# Side-chain replacements in a minibinder against an Amycolatopsis chitin-binding protein

An exposed β-strand offers backbone hydrogen bonds that almost any other strand could supply, so a binder needs side chains that suit the aromatic, aliphatic and charged groups around it. That was the problem on this chitin-binding protein from Amycolatopsis arida. All structures and outcomes here are model predictions, and none was measured experimentally.

Target sequence (possibly one domain of the protein): MKTRMAGLWQAAQRDNRFTMNVYDQALHGADYYLVYITRQGFDPTRQSLRWSDFELVEEVGRTAPANNTRIDVDAGTRTGRHIVYTIWQASHMDQSYYLCSDVTFSGRR

Starting minibinder, 72 residues: MDLEDFLPYLIQQFLTKKEDGTKRYELPDGRKVEVRYFNPSGDPDAWQVVIRVTSPDPPDPDDVVYMYLEDD

Predicted starting complex, target first:
Amino acid sequence: MKTRMAGLWQAAQRDNRFTMNVYDQALHGADYYLVYITRQGFDPTRQSLRWSDFELVEEVGRTAPANNTRIDVDAGTRTGRHIVYTIWQASHMDQSYYLCSDVTFSGRR
Amino acid sequence: MDLEDFLPYLIQQFLTKKEDGTKRYELPDGRKVEVRYFNPSGDPDAWQVVIRVTSPDPPDPDDVVYMYLEDD
């Protein structure tokens, strides 16, 4: 599959320890964030993505409203193409956000 | 419908196909689902999918949410 075409996961290569910055213009705050990354061996260009393909890698409890929240994440020994999938439960409204980005892990922590 | 089953399907459709734009769905229980595929940074490799699930209330037009990944 071509890496620059739709569905090719032209994702920036990153080391396995990284920071996720969450931008929150309306200052919702969070009851929690849960950060998942796909299991090693999952290939979204060849397989249907299922919830069971995600593994929890980081968990952040209640945070005060801020325009930027930084979450340190450790992807372990993952290599290759993955999806980073964050569940964010807003604290003062019945709203939830699911923030998804693709990534290519180098395998270097 | 269970979000646990629906959301992975949506994520895969948008990320795999790179379908730019916004789509909206309504769950059987009345909750609204809004899916956006966009690139807030201008980095050609930084496209993302943001899914907002809200109560039936109208969305706030000033509600901008995204994330990005940083090394270090």

In the starting model, binder strand 3 paired with the target strand running from S96 to C100, and binder strand 4 paired with the stretch from T19 to Y23. Helix 1 lay against target L49, W51, Y85 and their neighbours. Each mutant was made from, and compared with, the best design so far.

## Mutant 1: K17G

Binder K17 sat in the loop after helix 1 and had no steady contact with the target. With glycine there, predicted binding was improved, and K17G was carried forward. G17 made no steady contact either, and binder E4 lost its hydrogen bond to target W51, so the contacts did not explain the gain.

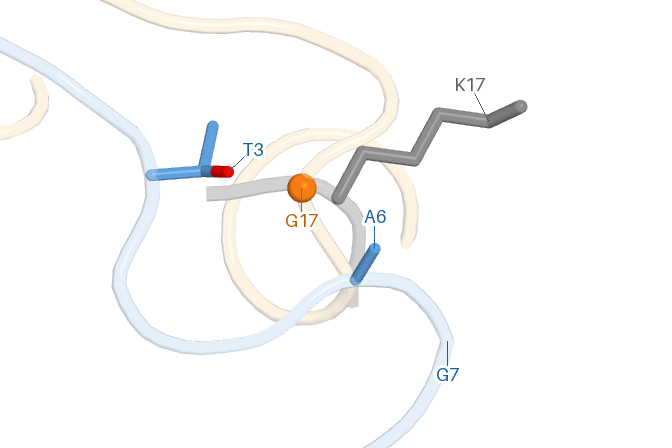
K17G near target T3, A6 and G7, with the old side chain in gray, the new one in orange and target residues in blue. Here and below, any dashes link polar atoms that lie close in one sampled model; the text goes by what most predictions agree on, which may be fewer bonds.

## Mutant 2: V65R

On strand 4, binder V65 rested against the rings of target W88 and Y97. The arginine mutant was a poorer predicted binder and was dropped. R65 still touched both rings, and added a salt bridge to target D24 and a hydrogen bond to H28. However, binder D63 stopped packing on H28 and ended up near the like-charged D24. The long, charged side chain probably cost more in local fit than its polar contacts repaid.

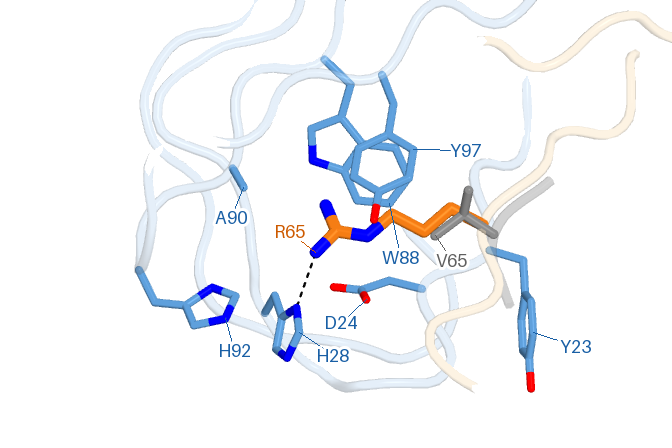
V65R with target D24, H28, W88 and Y97.

## Mutant 3: E70D

Binder E70, further along strand 4, paired its backbone with target T19 and formed a salt bridge with target R70. Shortening it to aspartate left predicted binding essentially unchanged, and glutamate stayed. D70 kept both interactions, suggesting that either length of acid could reach the arginine.

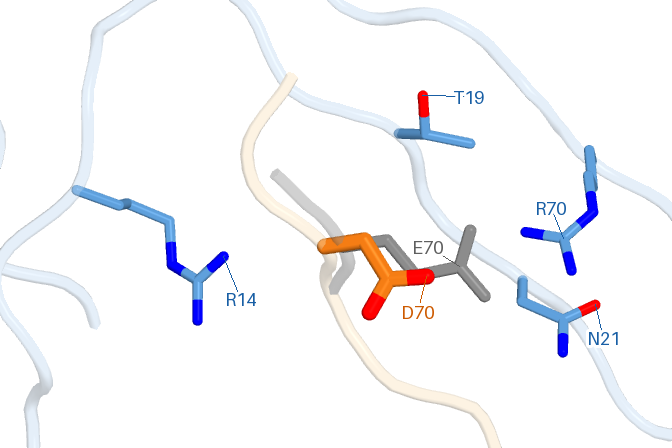
E70D beside target T19 and R70.

## Mutant 4: I11F

From helix 1, binder I11 packed against target L49, Y85 and C100. The phenylalanine mutant scored below the best design so far and was not kept. F11 retained Y85 and C100 but traded L49 for Y98, while binder L15 gained contact with C100. A flat ring may have fitted this hydrophobic patch less well than a branched aliphatic side chain.

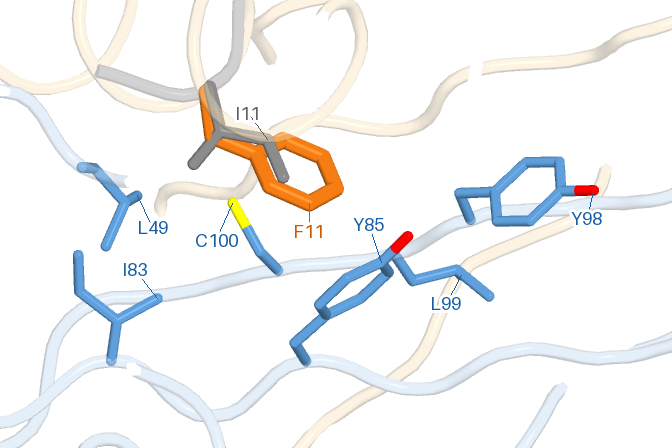
I11F among target L49, Y85, Y98 and C100.

## Mutant 5: D20P and V65D

Binder loop residue D20 only grazed target M1 and K2, whereas V65 lay on W88 and Y97. Predicted binding was greatly reduced, and both replacements were discarded.

P20 had no steady target contact. D65 stayed on the rings and hydrogen-bonded to Y97 and the Q25 backbone, but its charge sat close to target D24. Binder D62 and V64 both lost their backbone hydrogen bonds to Q25. Repulsion and the cost of stripping water from a carboxylate are plausible causes, consistent with arginine also faring poorly here, although the proline may have contributed.

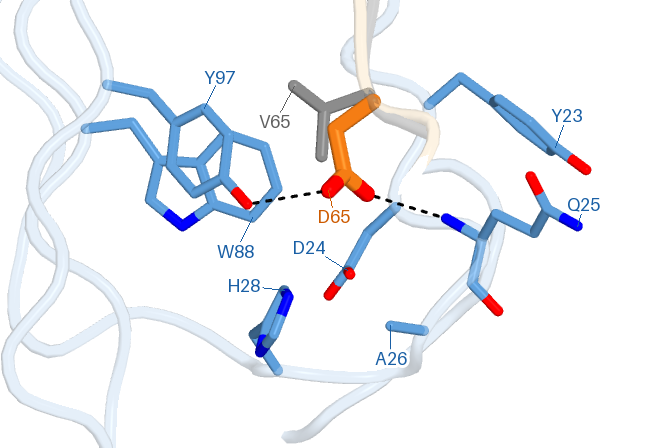
V65D with target D24, Q25, W88 and Y97.

## Mutant 6: L3F

Near the start of helix 1, binder L3 brushed target Y98. Phenylalanine made no appreciable difference to predicted binding and was not adopted. The ring found no steady partner, and new contacts elsewhere, including a salt bridge from binder D20 to target R4, brought no net benefit.

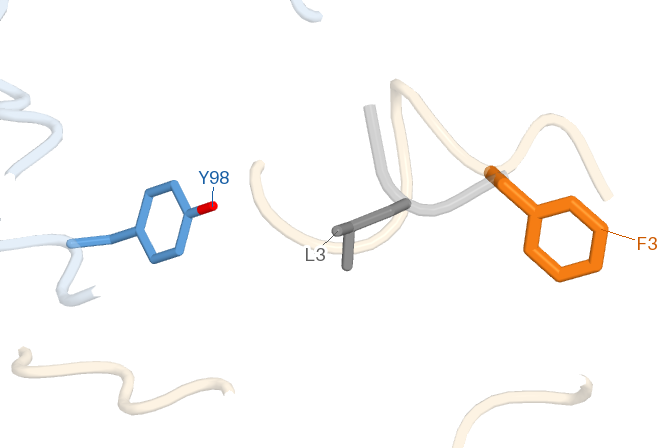
L3F near target Y98.

## Mutant 7: E4W

Binder E4, also in helix 1, leaned on target W51. The tryptophan mutant scored about level with the best design so far, so E4 remained. W4 touched both W51 and I87, while binder M67 lost contact with C100. Extra hydrophobic surface at this end of the helix apparently counted for little.

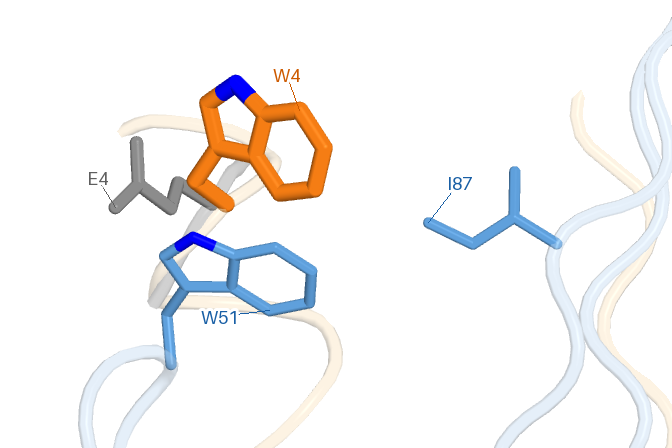
E4W beside target W51 and I87.

## Mutant 8: P8A

Binder P8 lay within helix 1, against target L49, R50 and W51. Alanine gave a better predicted binder, which became the best design so far. A8 kept L49 and R50 but gave up W51, and binder D63 gained a hydrogen bond to target Q95. Proline lacks the amide hydrogen needed for a helical hydrogen bond, so alanine may have helped by regularizing the helix while still offering a small packing group.

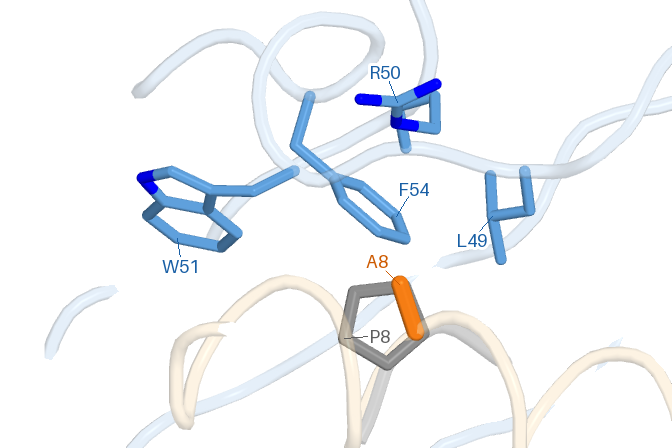
P8A against target L49, R50 and W51.

## Mutant 9: G17E

The loop glycine introduced earlier made only glancing contact with target R4. Predicted binding was about the same with glutamate, and G17 was retained. E17 had no steady partner, though neighbouring binder K18 formed a salt bridge with target D102. Since glutamate served about as well, the earlier gain may have owed more to removing lysine than to glycine's flexibility.

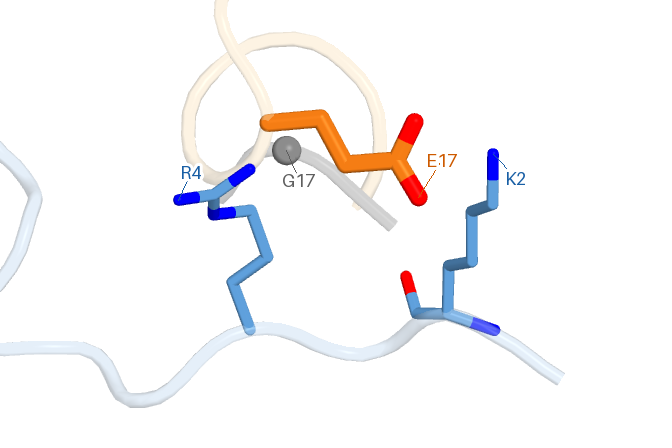
G17E near target K2 and R4.

## Mutant 10: I51E

On strand 3, binder I51 paired its backbone with target Y98 and packed against that residue. The replacement left predicted binding roughly unchanged and was not taken up. E51 preserved both contacts and added a hydrogen bond to target Y85. That bond may have offset the cost of bringing a charge into aromatic surroundings.

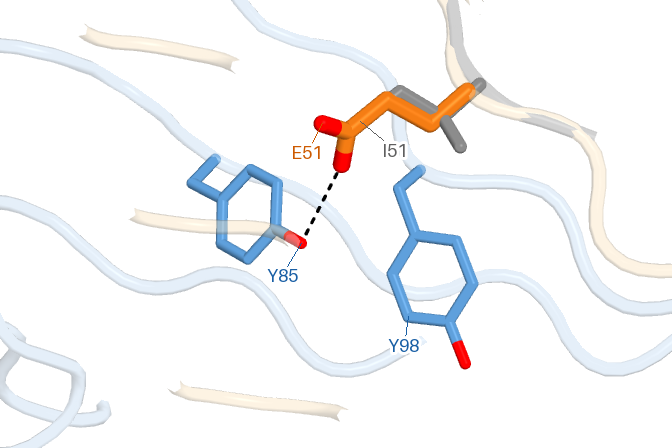
I51E with target Y85 and Y98.

## Mutant 11: E70Q

Binder E70 still held its backbone pairing with target T19 and its salt bridge to target R70. The glutamine mutant was neither a better nor a poorer predicted binder, and E70 stayed. Q70 lost the salt bridge but kept the pairing, which implied that the charge contributed little.

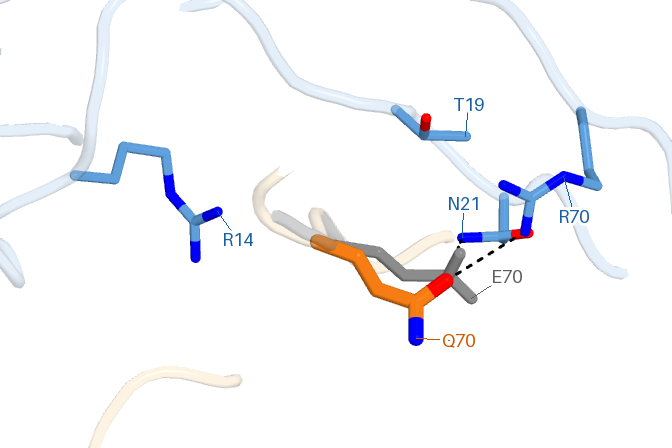
E70Q beside target T19 and R70.

## Mutant 12: A8G and V64T

Binder A8 packed on target L49 and R50. V64, in the loop before strand 4, touched target Q25 and paired with its backbone. This mutant scored below the best design so far, and neither replacement was kept.

G8 was left with only a faint touch on L49. T64 kept its contacts, added a hydrogen bond to Q25 and packed on Y23, but binder D62 lost its bond to Q25. Glycine's missing methyl group and low helix propensity offer a likely explanation, though the two replacements were not tested separately.

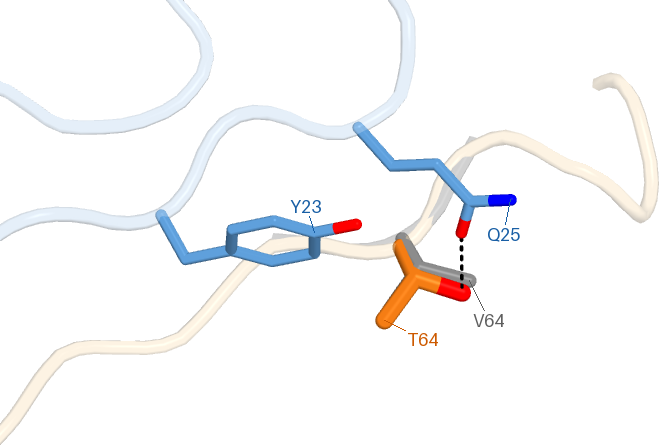
V64T with target Y23 and Q25.

## Mutant 13: F14Y

Binder F14, in helix 1, hydrogen-bonded to target R4 through its backbone. Predicted binding was effectively unchanged by tyrosine, so phenylalanine remained. Y14 had no steady target contact, suggesting that the bond to R4 was dispensable.

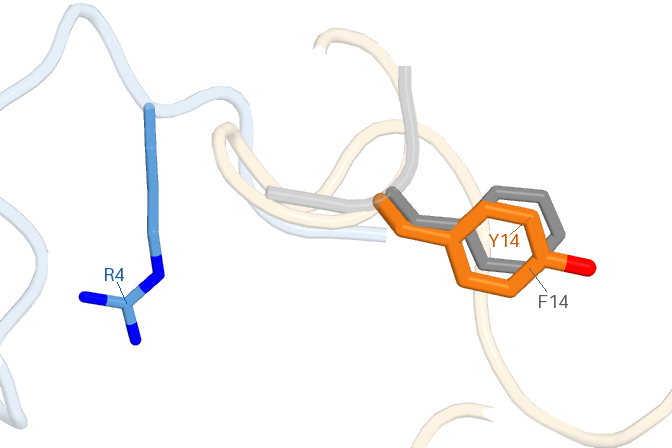
F14Y near target R4.

## Mutant 14: V53T

Binder V53 on strand 3 paired with the backbone of target S96 and packed on Y98. Threonine scored on a par with valine and was not carried forward. T53 kept the pairing and exchanged the Y98 contact for hydrogen bonds to Q95. Both residues are β-branched and suit strands, which may explain the even trade.

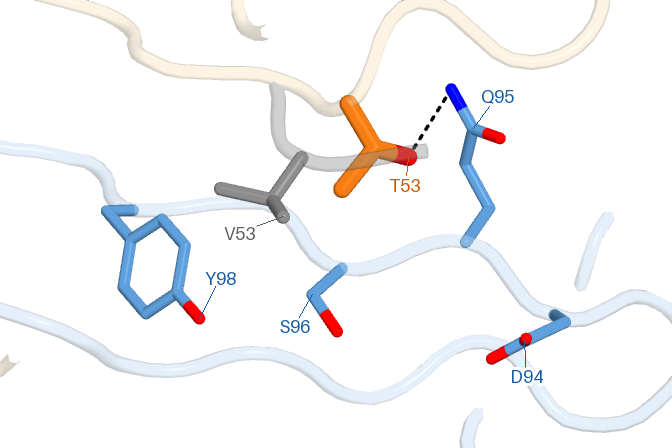
V53T with target Q95, S96 and Y98.

## Mutant 15: V49A

Binder V49, also on strand 3, met the target only through backbone pairing with C100. The alanine mutant was a much poorer predicted binder and was discarded.

A49 kept that pairing, but the contacts of helix 1 changed. Binder D5 lost its hydrogen bond to the target W51 backbone, A8 came off L49 and R50, and F14 now packed on C100 and D102. The valine side chain probably supported the binder's own fold and held the helix in position, a role that its direct target contact would not reveal.

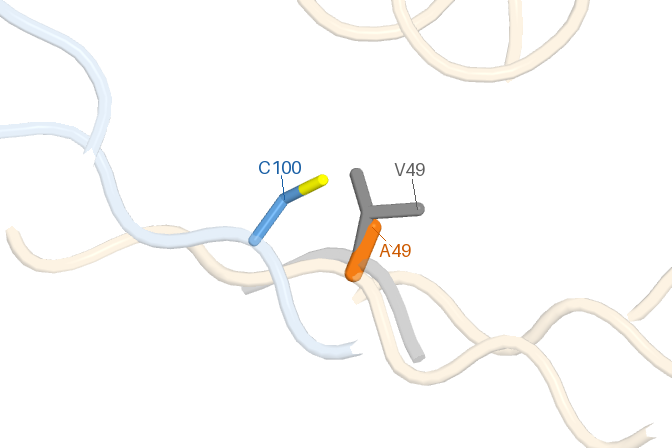
V49A opposite target C100.

## Mutant 16: G21K and I51L

Binder loop residue G21 had no steady target contact, while I51 paired with and packed on target Y98. Together the replacements left predicted binding about where it was, and neither was retained. K21 found no partner and L51 reproduced the isoleucine's contacts, although binder L69 lost its backbone bond to target R14. As with glutamate, position 51 appeared tolerant while the strand pairing survived.

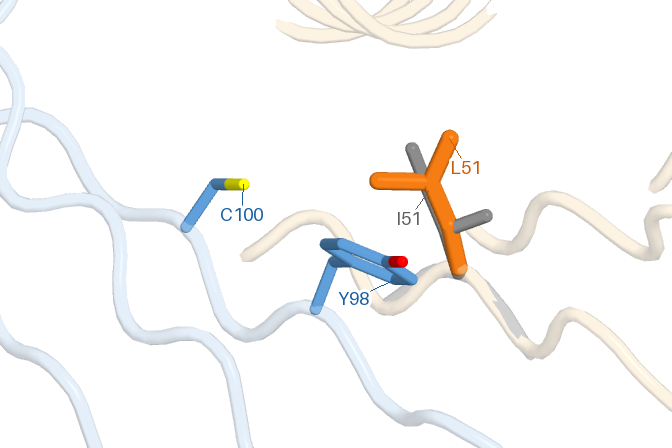
I51L with target Y98 and C100.

## Mutant 17: Y68E and D72I

On strand 4, binder Y68 paired with the backbone of target N21, and also packed on and hydrogen-bonded to that residue. The binder's terminal D72 touched target F18 and hydrogen-bonded to T19, but lay near the target's own D72. Predicted binding was improved, and both replacements were carried forward.

E68 kept only the backbone pairing. I72 packed on target R17 and F18, and binder V64 gained contact with Y23. Exchanging a repelled carboxylate for a hydrophobic side chain beside F18 is a reasonable explanation, but no mutant isolated either replacement.

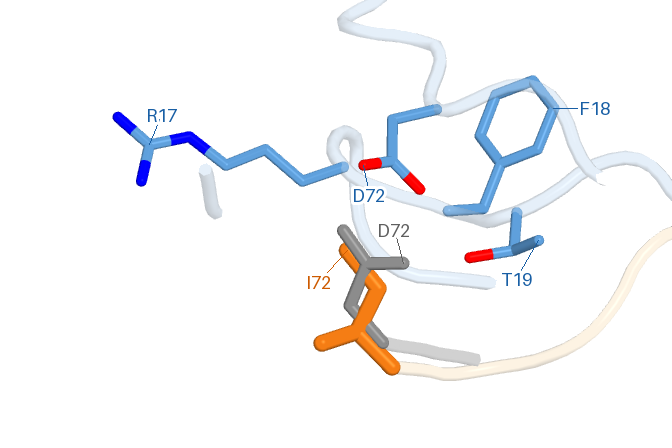
Binder D72I with target R17, F18, T19 and D72.

## Mutant 18: I11N and E70Q

Binder I11 occupied the patch formed by target L49, Y85 and C100, and E70 bridged to target R70. The result was a poorer predicted binder, and both replacements were dropped.

Q70 again lost the salt bridge while staying paired with T19. N11 touched Y85 and C100 but not L49. Because E70Q alone had been neutral in an earlier design, the polar asparagine was the likelier cause. Both replacements tried at position 11 had given up contact with L49.

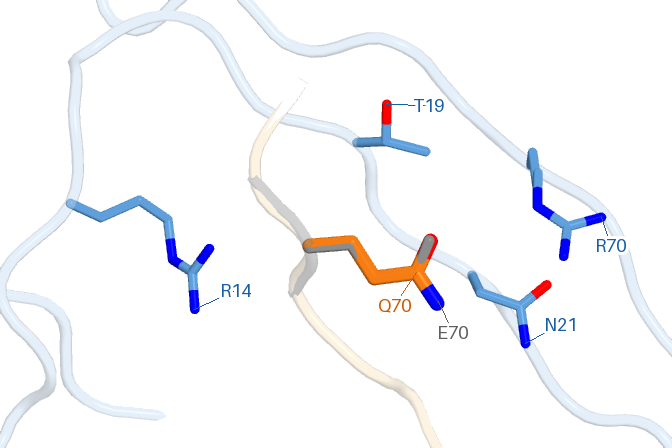
E70Q, made together with I11N, beside target T19 and R70.

## Mutant 19: T16E

At the end of helix 1, binder T16 packed on target W9. Glutamate scored about the same and was not adopted. E16 only skimmed target R4, G7, L8 and P44. Hydrogen bonds from binder Q12 to the P44 backbone and from D63 to Y97 also disappeared, apparently at little cost.

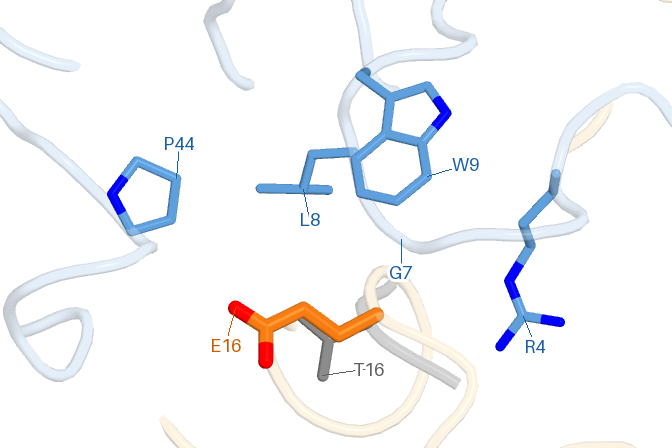
T16E near target R4, G7, L8, W9 and P44.

## The best design and what this target wants

The best design overall was mutant 17, carrying P8A, K17G, Y68E and D72I. It was a far better predicted binder than the starting design, and its interface was modelled with confidence.

Final sequence: MDLEDFLAYLIQQFLTGKEDGTKRYELPDGRKVEVRYFNPSGDPDAWQVVIRVTSPDPPDPDDVVYMELEDI

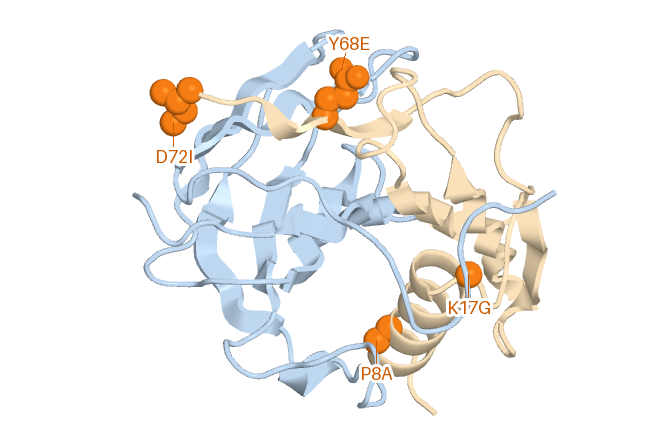
The whole final complex, with the target in pale blue, the binder in pale orange and side chains that differ from the start as orange spheres.

The predictions favored a binder that paired with two target strands. Binder positions 49, 51 and 53 bonded to the backbones of target C100, Y98 and S96, and positions 66, 68 and 70 to Y23, N21 and T19. Side chains at 51, 53 and 70 were tolerant of change. Valine was strongly preferred to alanine at 49, probably as support for the helix.

Compact nonpolar side chains were favored at the sensitive packing sites: isoleucine at 11 against target L49, Y85 and C100, valine at 65 against W88 and Y97, and alanine at 8 against L49 and R50. The best design also had isoleucine at 72 beside F18, adopted jointly with E68, and no lysine at 17. Binder Q12, M67 and L69 made extensive contacts but were never varied.

The predictions argued against proline or probably glycine at 8, an aromatic or polar residue at 11, a smaller side chain at 49 and a charge at 65. Acids close to target D24 or D72 also looked unfavorable, though that evidence came from mutants with other changes. An added hydrogen bond or salt bridge was not in itself enough to improve predicted binding.